User: The target is a TorD family molecular chaperone from Desulfolutivibrio.

Target sequence: MIPLEPISLETKLFFLSAVEFGSRLFRGPVAPDRQGMAEWLELVTLAPAELVNMLPDDRPVLPGMEPDFALPALLARLTEMDDATQASQLPEAFARLFGPGAAPGAVPGADGAMPLMAHQLALDLEYLIALLAKGFLGGAPDMAAQAGAMCRDVLAPRLADLEGRLAAGDHTGVFATAAAVMLHVVRDLGQKL

Starting binder: MKAKYYGVELSIEDNVELIELPYLGAKITAKAGVKRVKKYIEEGNYEKAKRLAERTEKLVEKKMKQGEELLKELIEMIKEL

Predicted structure:
């Protein structure tokens, strides 16, 4: 049994921000018009850089994050895309993978369930945010324990399944890599809480 | 006094250091934005650098304003004691 370490405010902010990014990414544009699309693009393309800056400059404190942690890879993919490419490719890929009318067999490795999987994941991550906010910031340790259990029992298996499906179907690599980021975050939360 | 963090209302009276969160978030946003602006300047893409700097400024301002509003509410609460 490993004793629990106190979680710093900066680490709590990292977890909250990372889960919020995942929730908003997989929810997609709030409105299917140009404004909703632009807001979604701005949020999802800026957040990875913010998240990387929440980590220590020298070495991450978390041993599993250096070589296999997907967050630097996600930032690299987004940084290599110019604005026009981001604006055209990311919404099109989201709609193709998770949008209304996504057809069974249109995405390799999918069976038509991916739109429901992304929607349910976004809702579950929103619920996780509420548990973490109350547990980390509101002084409710039982809410933090519930967050940990949700991460271990519900979210990690769902994210591993989604990542596997996205590895075959996501030609941009952005959603597959983001799912890997979320899987690492969720596993880390499950281990710490 | 209650503040909204990540869509959740939390009591500031129980944990005054929650006021720090908007300011910490502003610092992180500024650091990320400046790094990206610097990259575009080095590439000679001054239009993209300017747009990103303006976007970063807006996000930082929003977070700073949240912190300022919480401090203002705390000050007014103290005056009524």
């Amino acid at each position: 049994m490993i004793p629990l370490e106190p979680i710093s405010l900066e680490t709590k902010l990292f977890f909250l921000s990372a889960v919020e990014f995942g929730s908003r990414l997989f929810r997609g544009p709030v409105a299917p018009d140009r404004q909703g699309m632009a807001e979604w693009l701005e949020l999802v393309t800026l957040a990875p850089a913010e998240l990387v800056n929440m980590l220590p400059d020298d070495r991450p404190v978390l041993p599993g994050m250096e070589p296999d942690f997907a967050l630097p890879a996600l930032l690299a993919r987004l940084t290599e895309m110019d604005d026009a490419t981001q604006a055209s490719q990311l919404p099109e890929a989201f709609a193709r993978l998770f949008g209304p009318g996504a057809a069974p067999g249109a995405v390799p490795g999918a069976d038509g369930a991916m739109p429901l999987m992304a929607h349910q994941l976004a809702l579950d991550l929103e619920y996780l945010i509420a548990l973490l906010a109350k547990g980390f910031l509101g002084g409710a340790p039982d809410m933090a324990a519930q967050a940990g259990a949700m991460c271990r029992d519900v979210l990690a298996p769902r994210l591993a399944d989604l990542e596997g499906r996205l590895a075959a179907g996501d030609h941009t690599g952005v959603f597959a890599t983001a799912a890997a980021v979320m899987l690492h975050v969720v596993r880390d939360l499950g281990q710490k809480l | 006094m209650k503040a909204k963090y990540y869509g959740v209302e939390l009591s500031i009276e129980d944990n005054v250091e929650l006021i720090e969160l908007p300011y910490l978030g502003a610092k992180i946003t500024a650091k990320a934005g400046v790094k990206r602006v610097k990259k575009y300047i080095e590439e000679g893409n001054y239009e993209k650098a300017k747009r990103l700097a303006e976007r970063t400024e807006k996000l930082v301002e929003k977070k700073m304003k949240q912190g300022e509003e919480l401090l203002k509410e705390l000050i007014e609460m103290i005056k009524e004691l």

Reply: All structures and binding outcomes here are computed from modelled interfaces, not measured.

User: Do lysines in place of the binder's Ile28 and Arg36 improve or worsen predicted binding?

Reply: They worsen it. Ile28 rests against the target's Glu50 and Met54, whereas Lys28 forms a salt bridge with the target's Glu10. The binder shifts, and its Lys48 and Arg55 lose their hold on the target's Asp83 and Glu42, which may outweigh the new charge pair. The starting design remains the baseline.

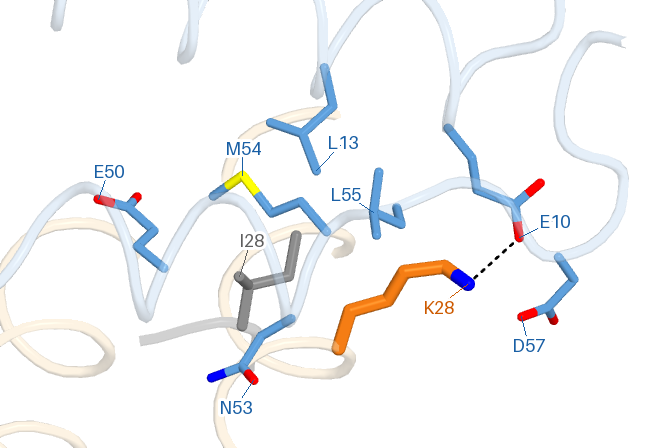
Lysine in place of Ile28 near the target's Glu10, Glu50 and Met54, with the old side chain gray, the new one orange and target residues blue. Dashes in these pictures mark polar contacts in a single prediction; only those that persist from model to model count as bonds in the text.

User: Gain, loss or no change from asparagine in place of Tyr6, isoleucine in place of Leu10 and valine in place of Asn15?

Reply: A large predicted loss, with no reliable placement of the binder. In the baseline, Tyr6 covers the target's Leu16, Glu20 and Ile129, and Leu10 meets the target's Leu137. Small, polar asparagine may cover that first patch poorly, though the three swaps cannot be separated.

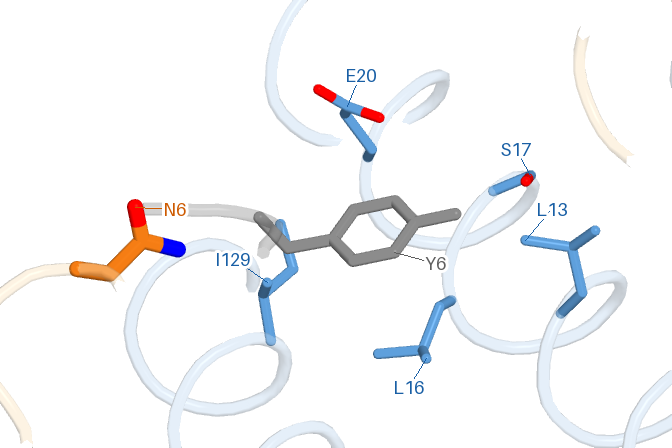
Asparagine in place of Tyr6, overlaid on the baseline pose, near the target's Leu16, Ser17, Glu20 and Ile129.

User: Would lysine in place of Leu21, methionine in place of Lys31 and alanine in place of Leu59 tighten or loosen the grip?

Reply: Loosen it greatly, by prediction, leaving the binding position uncertain. Leu21 lies against the target's Leu9 and Leu137, an oily setting likely to resist a charge. Replacing Lys31, which touches the target's Asn53, or shrinking Leu59 could also contribute.

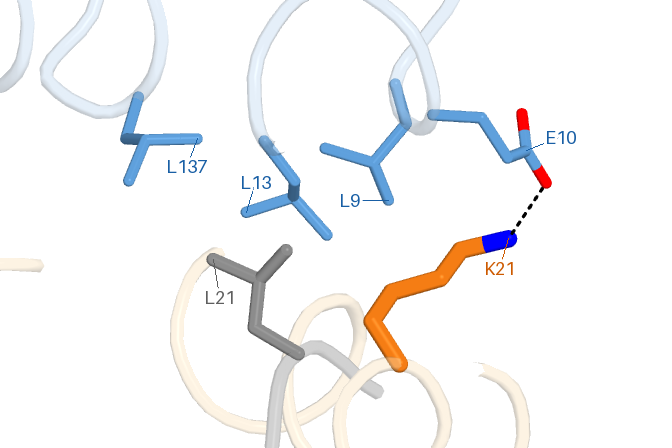
Lysine in place of Leu21, near the target's Leu9, Leu13 and Leu137.

User: Is binding better or worse with leucine in place of Arg36 and methionine in place of Leu59?

Reply: Better, as modelled, and this becomes the baseline. Arg36 only skims the target's Thr45, Leu46 and Ala49, while Leu36 settles against the latter two. Met59 also makes fuller contact with the target's Leu46, and the binder's Leu21 and Leu24 pick up the target's Leu13 and Leu9, respectively. Nonpolar side chains seem to suit this hydrophobic patch.

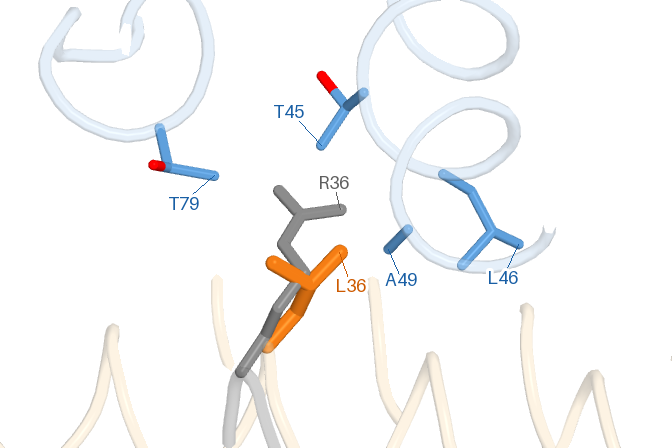
Leucine in place of Arg36, near the target's Thr45, Leu46 and Ala49.

User: Is it a gain or a loss with methionine in place of Tyr6 and lysine in place of Glu43?

Reply: A predicted gain, and both swaps join the baseline. Met6 keeps tyrosine's contacts with the target's Leu16, Glu20 and Ile129 but gives up its hydrogen bond to the target's Ser17, so that bond looks dispensable. Glu43 only brushes the target's Thr79, whereas Lys43 can donate a hydrogen bond to its backbone, and does.

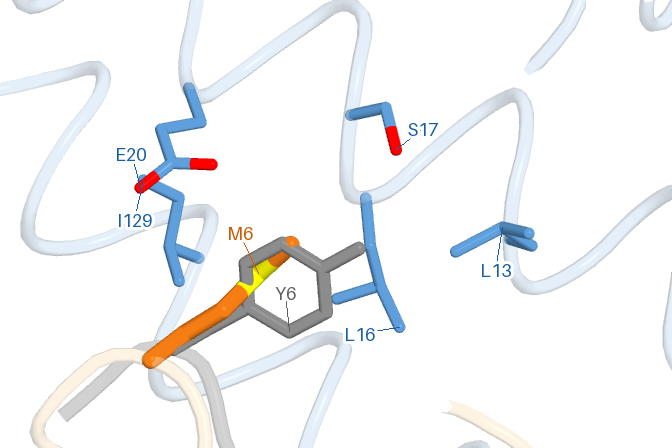
Methionine in place of Tyr6, near the target's Leu16, Ser17, Glu20 and Ile129.

User: Does the grip tighten or loosen with serine in place of Ala32 and glutamate in place of Lys43?

Reply: It is expected to loosen, so the baseline stands. Ser32 keeps alanine's contacts and adds hydrogen bonds to the target's Asn53 and Ala49 backbone. But Glu43 loses the bond to the target's Thr79, and the binder's Lys39 leaves that residue too. Those losses may matter more than serine's additions.

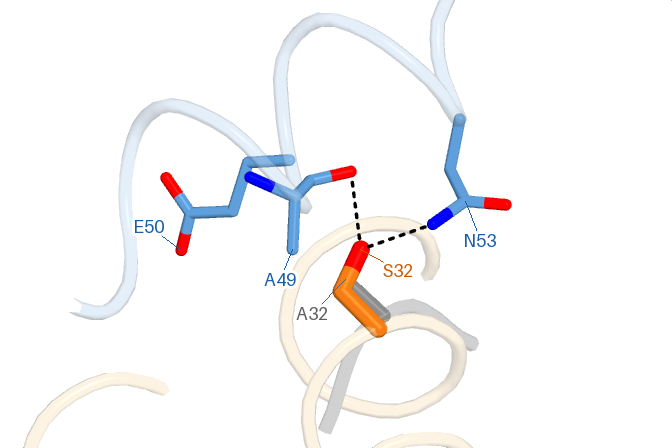
Serine in place of Ala32, near the target's Ala49, Glu50 and Asn53.

User: Do glutamine in place of Gly25, valine in place of Ile28 and alanine in place of Gly67 help or hurt binding?

Reply: They hurt it badly in the prediction. The shorter Val28 keeps the target's Met54 but loses its Glu50. Gln25 only grazes the target, and Ala67 makes no lasting contact. The binder's Lys39 and Lys43 also leave the target's Thr79, and its Lys63 loses a salt bridge to the target's Glu50, suggesting a wider disturbance.

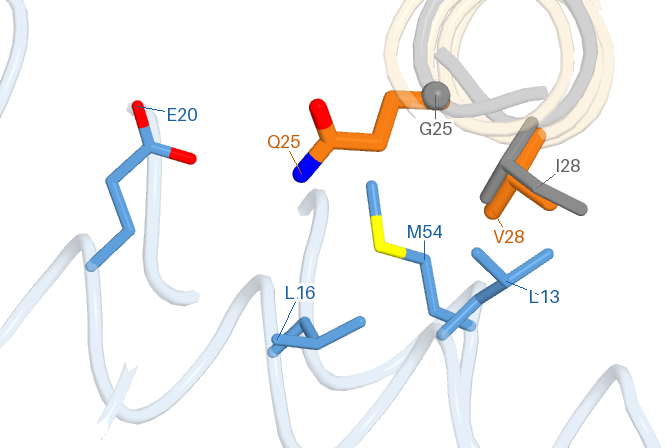
Valine in place of Ile28 and glutamine in place of Gly25, with the old binder overlaid on the new pose, near the target's Leu13, Glu20 and Met54.

User: Gain, loss or no change from phenylalanines in place of Lys35 and Arg51?

Reply: A large computed loss. Lys35 hydrogen-bonds to the target's Asn53, and Arg51 pairs with the target's Asp83; phenylalanine can do neither. The binder shifts, putting Phe35 against the target's Glu10 and Leu13 and leaving Phe51 without a stable partner. The polar links may help set the binder's orientation.

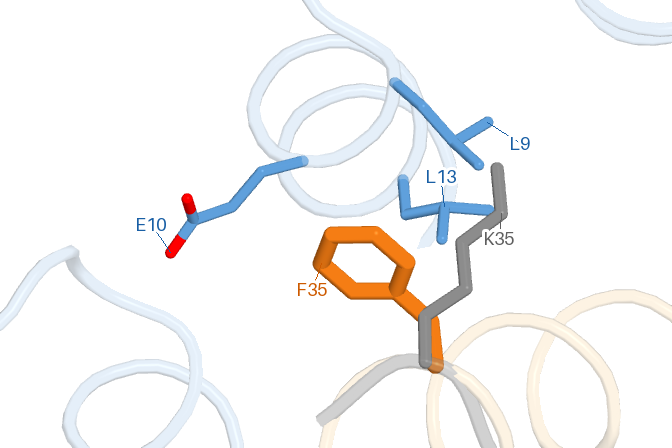
Phenylalanine in place of Lys35, with the old binder overlaid on the new pose, near the target's Leu9, Glu10 and Leu13.

User: Would isoleucine in place of Leu10 and arginine in place of Glu17 tighten or loosen the hold?

Reply: Loosen it sharply, the predictions say. Leu10 spans the target's Ala133, Lys134 and Leu137, while Ile10, branched nearer the backbone, just brushes the last of these. Glu17 touches the target's Leu9 and forms a salt bridge with its Lys12. Arg17 loses both, plausibly because like charges repel.

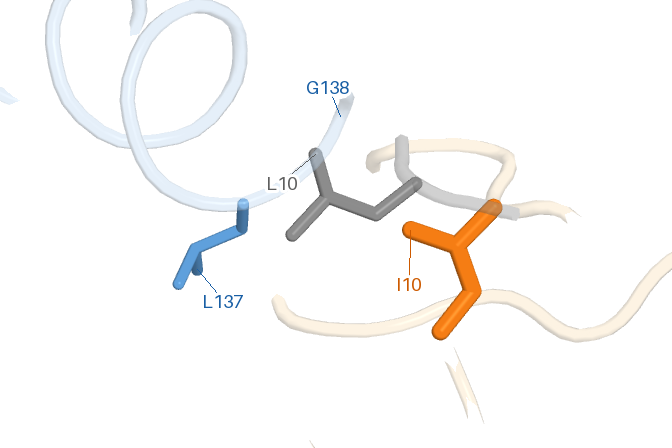
Isoleucine in place of Leu10, with the old binder overlaid on the new pose, near the target's Leu137 and Gly138.

User: Does binding improve or worsen with histidine in place of Tyr5 and tyrosine in place of Glu17?

Reply: It is predicted to worsen greatly, and no dependable bound arrangement emerges. In the baseline, Tyr5 leans on the target's Leu137, which a smaller, more polar ring may cover less well. Tyr17 lacks the charge to pair with the target's Lys12. Either swap could be responsible.

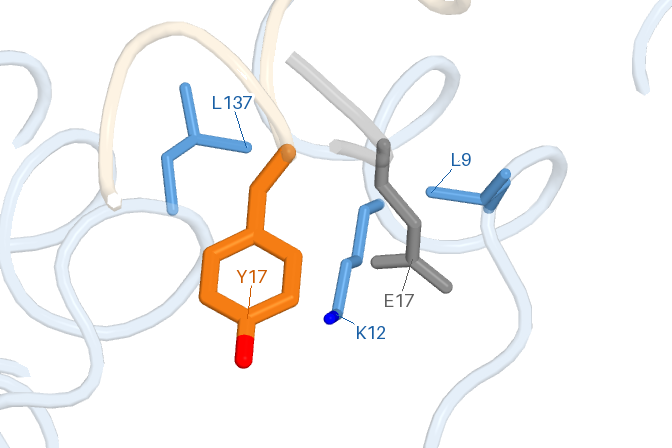
Tyrosine in place of Glu17, near the target's Leu9, Lys12 and Leu137.

User: Gain or loss from leucine in place of Ile28 and tyrosine in place of Lys43?

Reply: A large loss in the model. Like valine, Leu28 retains the target's Met54 and drops its Glu50 without finding another partner. Tyr43 only skims the target's Thr79, losing lysine's hydrogen bond to that backbone. Both positions give something up, so neither takes the blame alone.

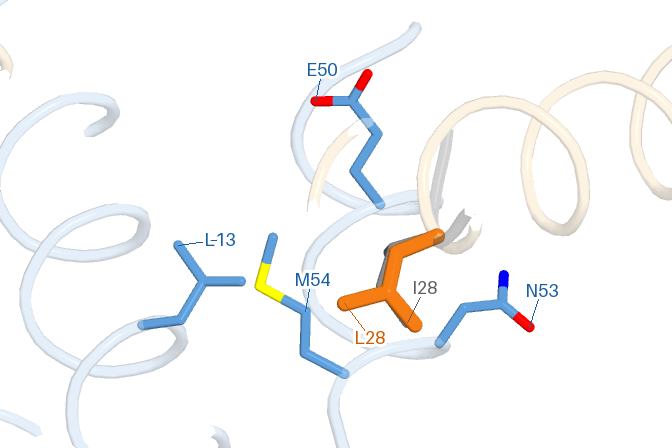
Leucine in place of Ile28, near the target's Glu50, Asn53 and Met54.

User: Is the grip tighter or looser with isoleucine in place of Lys39 and glutamate in place of Lys48?

Reply: Looser, by prediction. Ile39 still meets the target's Thr79. Glu48 stays against the target's Asp83, but the salt bridge is gone and acid now faces acid, a likely cost. The binder's Lys31 also leaves the target's Asn53.

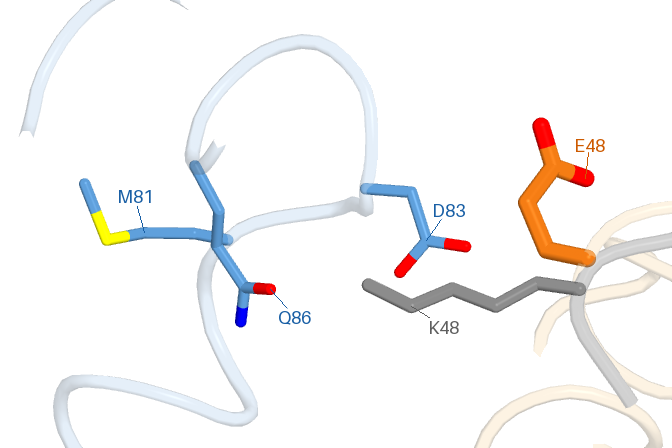
Glutamate in place of Lys48, near the target's Met81, Asp83 and Gln86.

User: Do arginine in place of Glu17, phenylalanine in place of Lys39 and arginine in place of Lys48 improve or worsen binding?

Reply: They worsen predicted binding considerably. Arg48 keeps the salt bridge to the target's Asp83 and adds hydrogen bonds to its Gln86 and Met81 backbone. However, Phe39 hardly reaches the target's Thr79, and Arg17 again loses the target's Leu9 and Lys12. The binder's Leu10 also comes away from the target although unchanged, which makes Arg17 a suspect in the earlier loss there too.

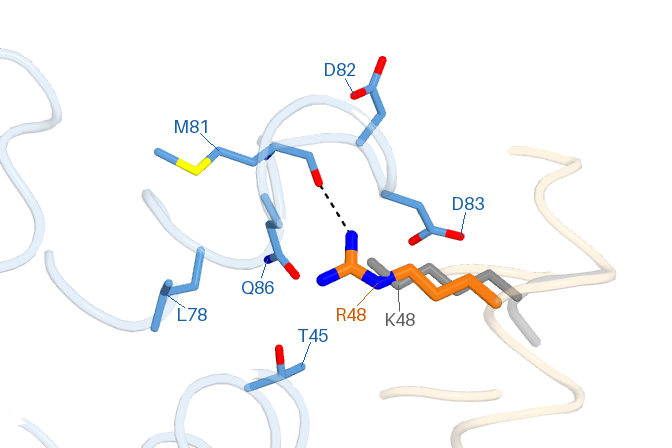
Arginine in place of Lys48, near the target's Met81, Asp83 and Gln86.

User: Gain, loss or no change from phenylalanine in place of Leu24 and arginine in place of Tyr40?

Reply: A large predicted loss. Leu24 fits against the target's Leu9, Glu10 and Leu13. Phe24 loses the target's Leu9, as does the binder's Glu20, so the ring may be too bulky. Arg40 meets the target's Thr79 more fully than tyrosine does, and the contacts only partly explain so big a drop.

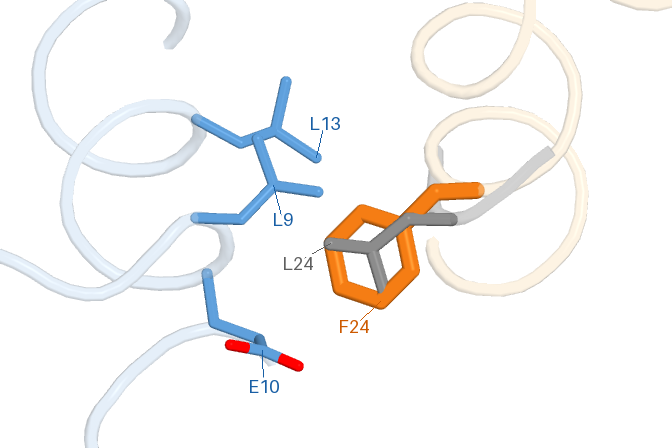
Phenylalanine in place of Leu24, near the target's Leu9, Glu10 and Leu13.

User: Would serine in place of Leu24, alanine in place of Leu36 and histidine in place of Arg51 tighten or loosen the grip?

Reply: It is expected to loosen greatly, with no trustworthy position for the binder. The small replacements probably leave gaps over the target's Leu9 and Leu13 on one side and its Leu46 and Ala49 on the other. Histidine, shorter and mostly uncharged, is also an unlikely substitute in Arg51's salt bridge with the target's Asp83.

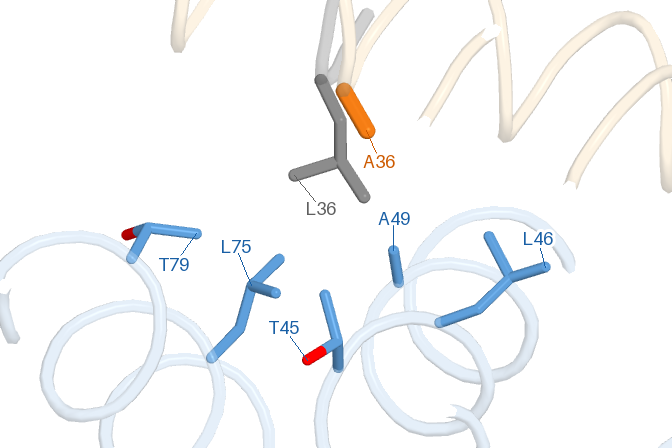
Alanine in place of Leu36, overlaid on the baseline pose, near the target's Thr45, Leu46 and Ala49.

User: Is binding better or worse with glutamine in place of Lys31 and tyrosine in place of Leu36?

Reply: Worse, as computed. Gln31 has only a faint contact with the target's Asn53. Tyr36 keeps the target's Ala49 but trades its Leu46 for Leu75, and the binder's Lys43 loses its bond to the target's Thr79. New contacts appear elsewhere, but the larger ring may fit less well than leucine.

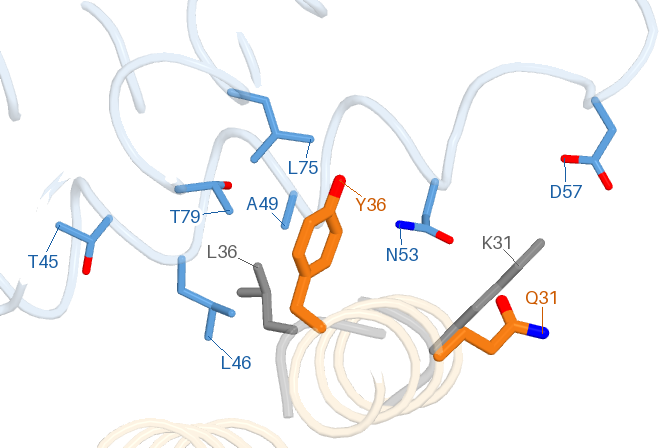
Tyrosine in place of Leu36 and glutamine in place of Lys31, near the target's Leu46, Ala49, Asn53 and Leu75.

User: Gain or loss from phenylalanines in place of Leu18 and Glu20, with aspartate in place of Ala32?

Reply: A large modelled loss. Phe18 keeps the target's Leu137, but Phe20 loses the target's Leu9. Asp32 hydrogen-bonds to the target's Asn53 while leaving its Glu50, perhaps through charge repulsion. The binder's Ile28, Lys31 and Lys39 lose contacts too.

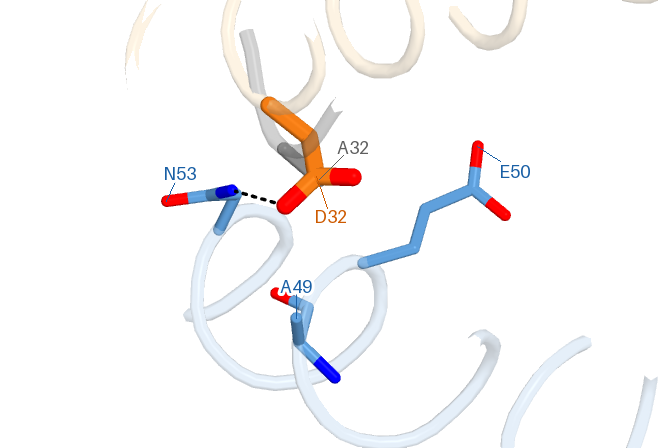
Aspartate in place of Ala32, near the target's Ala49, Glu50 and Asn53.

User: Would valine in place of Ile19, histidine in place of Ile28 and arginine in place of Asn45 tighten or loosen the hold?

Reply: Tighten it, by prediction, making this the baseline. His28 gives up the target's Glu50 but keeps its Met54 and hydrogen-bonds to its Glu10. Asn45 only grazes the target's Asp83, whereas the longer Arg45 bonds to the backbone of the target's Thr79 and Met81 and lies against its Asp82. The binder's Tyr40 also settles onto the target's Thr79. Position 19 stays off the interface, so the other two swaps are the likelier contributors.

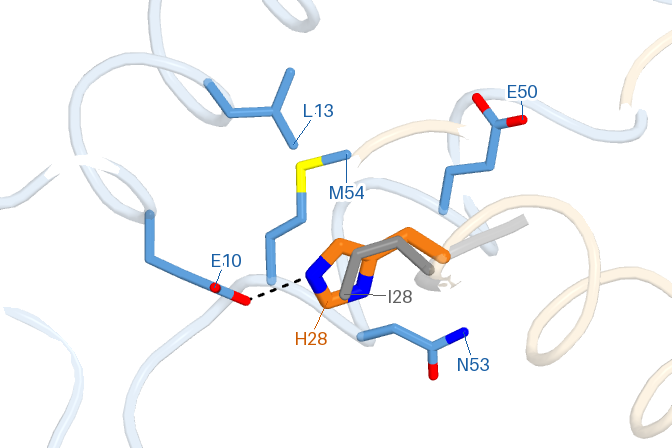
Histidine in place of Ile28, near the target's Glu10, Glu50 and Met54.

User: Which design is best overall, and what does this target want?

Reply: That latest baseline, which has a confidently modelled interface and far better predicted binding than the start. It carries Met6, Val19, His28, Leu36, Lys43, Arg45 and Met59.

Final binder: MKAKYMGVELSIEDNVELVELPYLGAKHTAKAGVKLVKKYIEKGRYEKAKRLAERTEKMVEKKMKQGEELLKELIEMIKEL

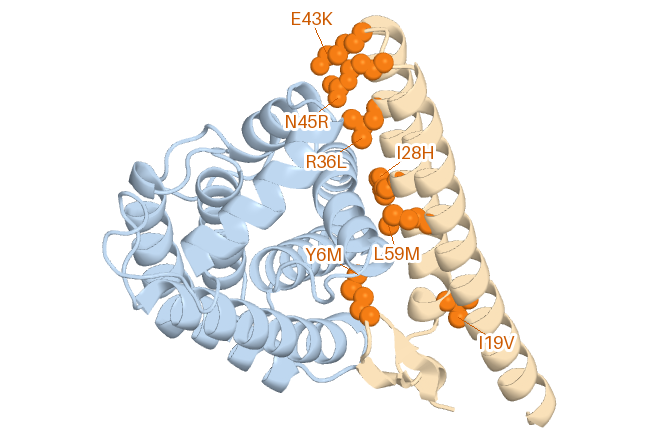
The final complex, with the target pale blue, the binder pale orange and side chains that differ from the start as orange spheres.

Every step combines swaps, so preferences at single positions are inferences. The predictions favor hydrophobic cover from the binder's Tyr5, Val8, Leu10, Leu21 and Leu24 over the target's Leu9, Leu13, Ala133 and Leu137, with Met6 against the target's Leu16 and Ile129. Near the target's Ala49, they favor a small residue at binder position 32 and leucine at 36.

Among polar contacts, they favor histidine at binder position 28 between the target's Glu10 and Met54, Lys35 facing the target's Asn53, and glutamate at 17 near the target's Leu9 and Lys12. The target's acidic stretch around Asp82 and Asp83 suits positive side chains at binder positions 45, 48 and 51.

The predictions disfavor designs with charged or small polar residues on the leucine patches, bulky rings at binder positions 24 or 36, or reversed charges at 17 or 48. They also weigh against adding a hydrogen bond or salt bridge at the cost of established contacts elsewhere.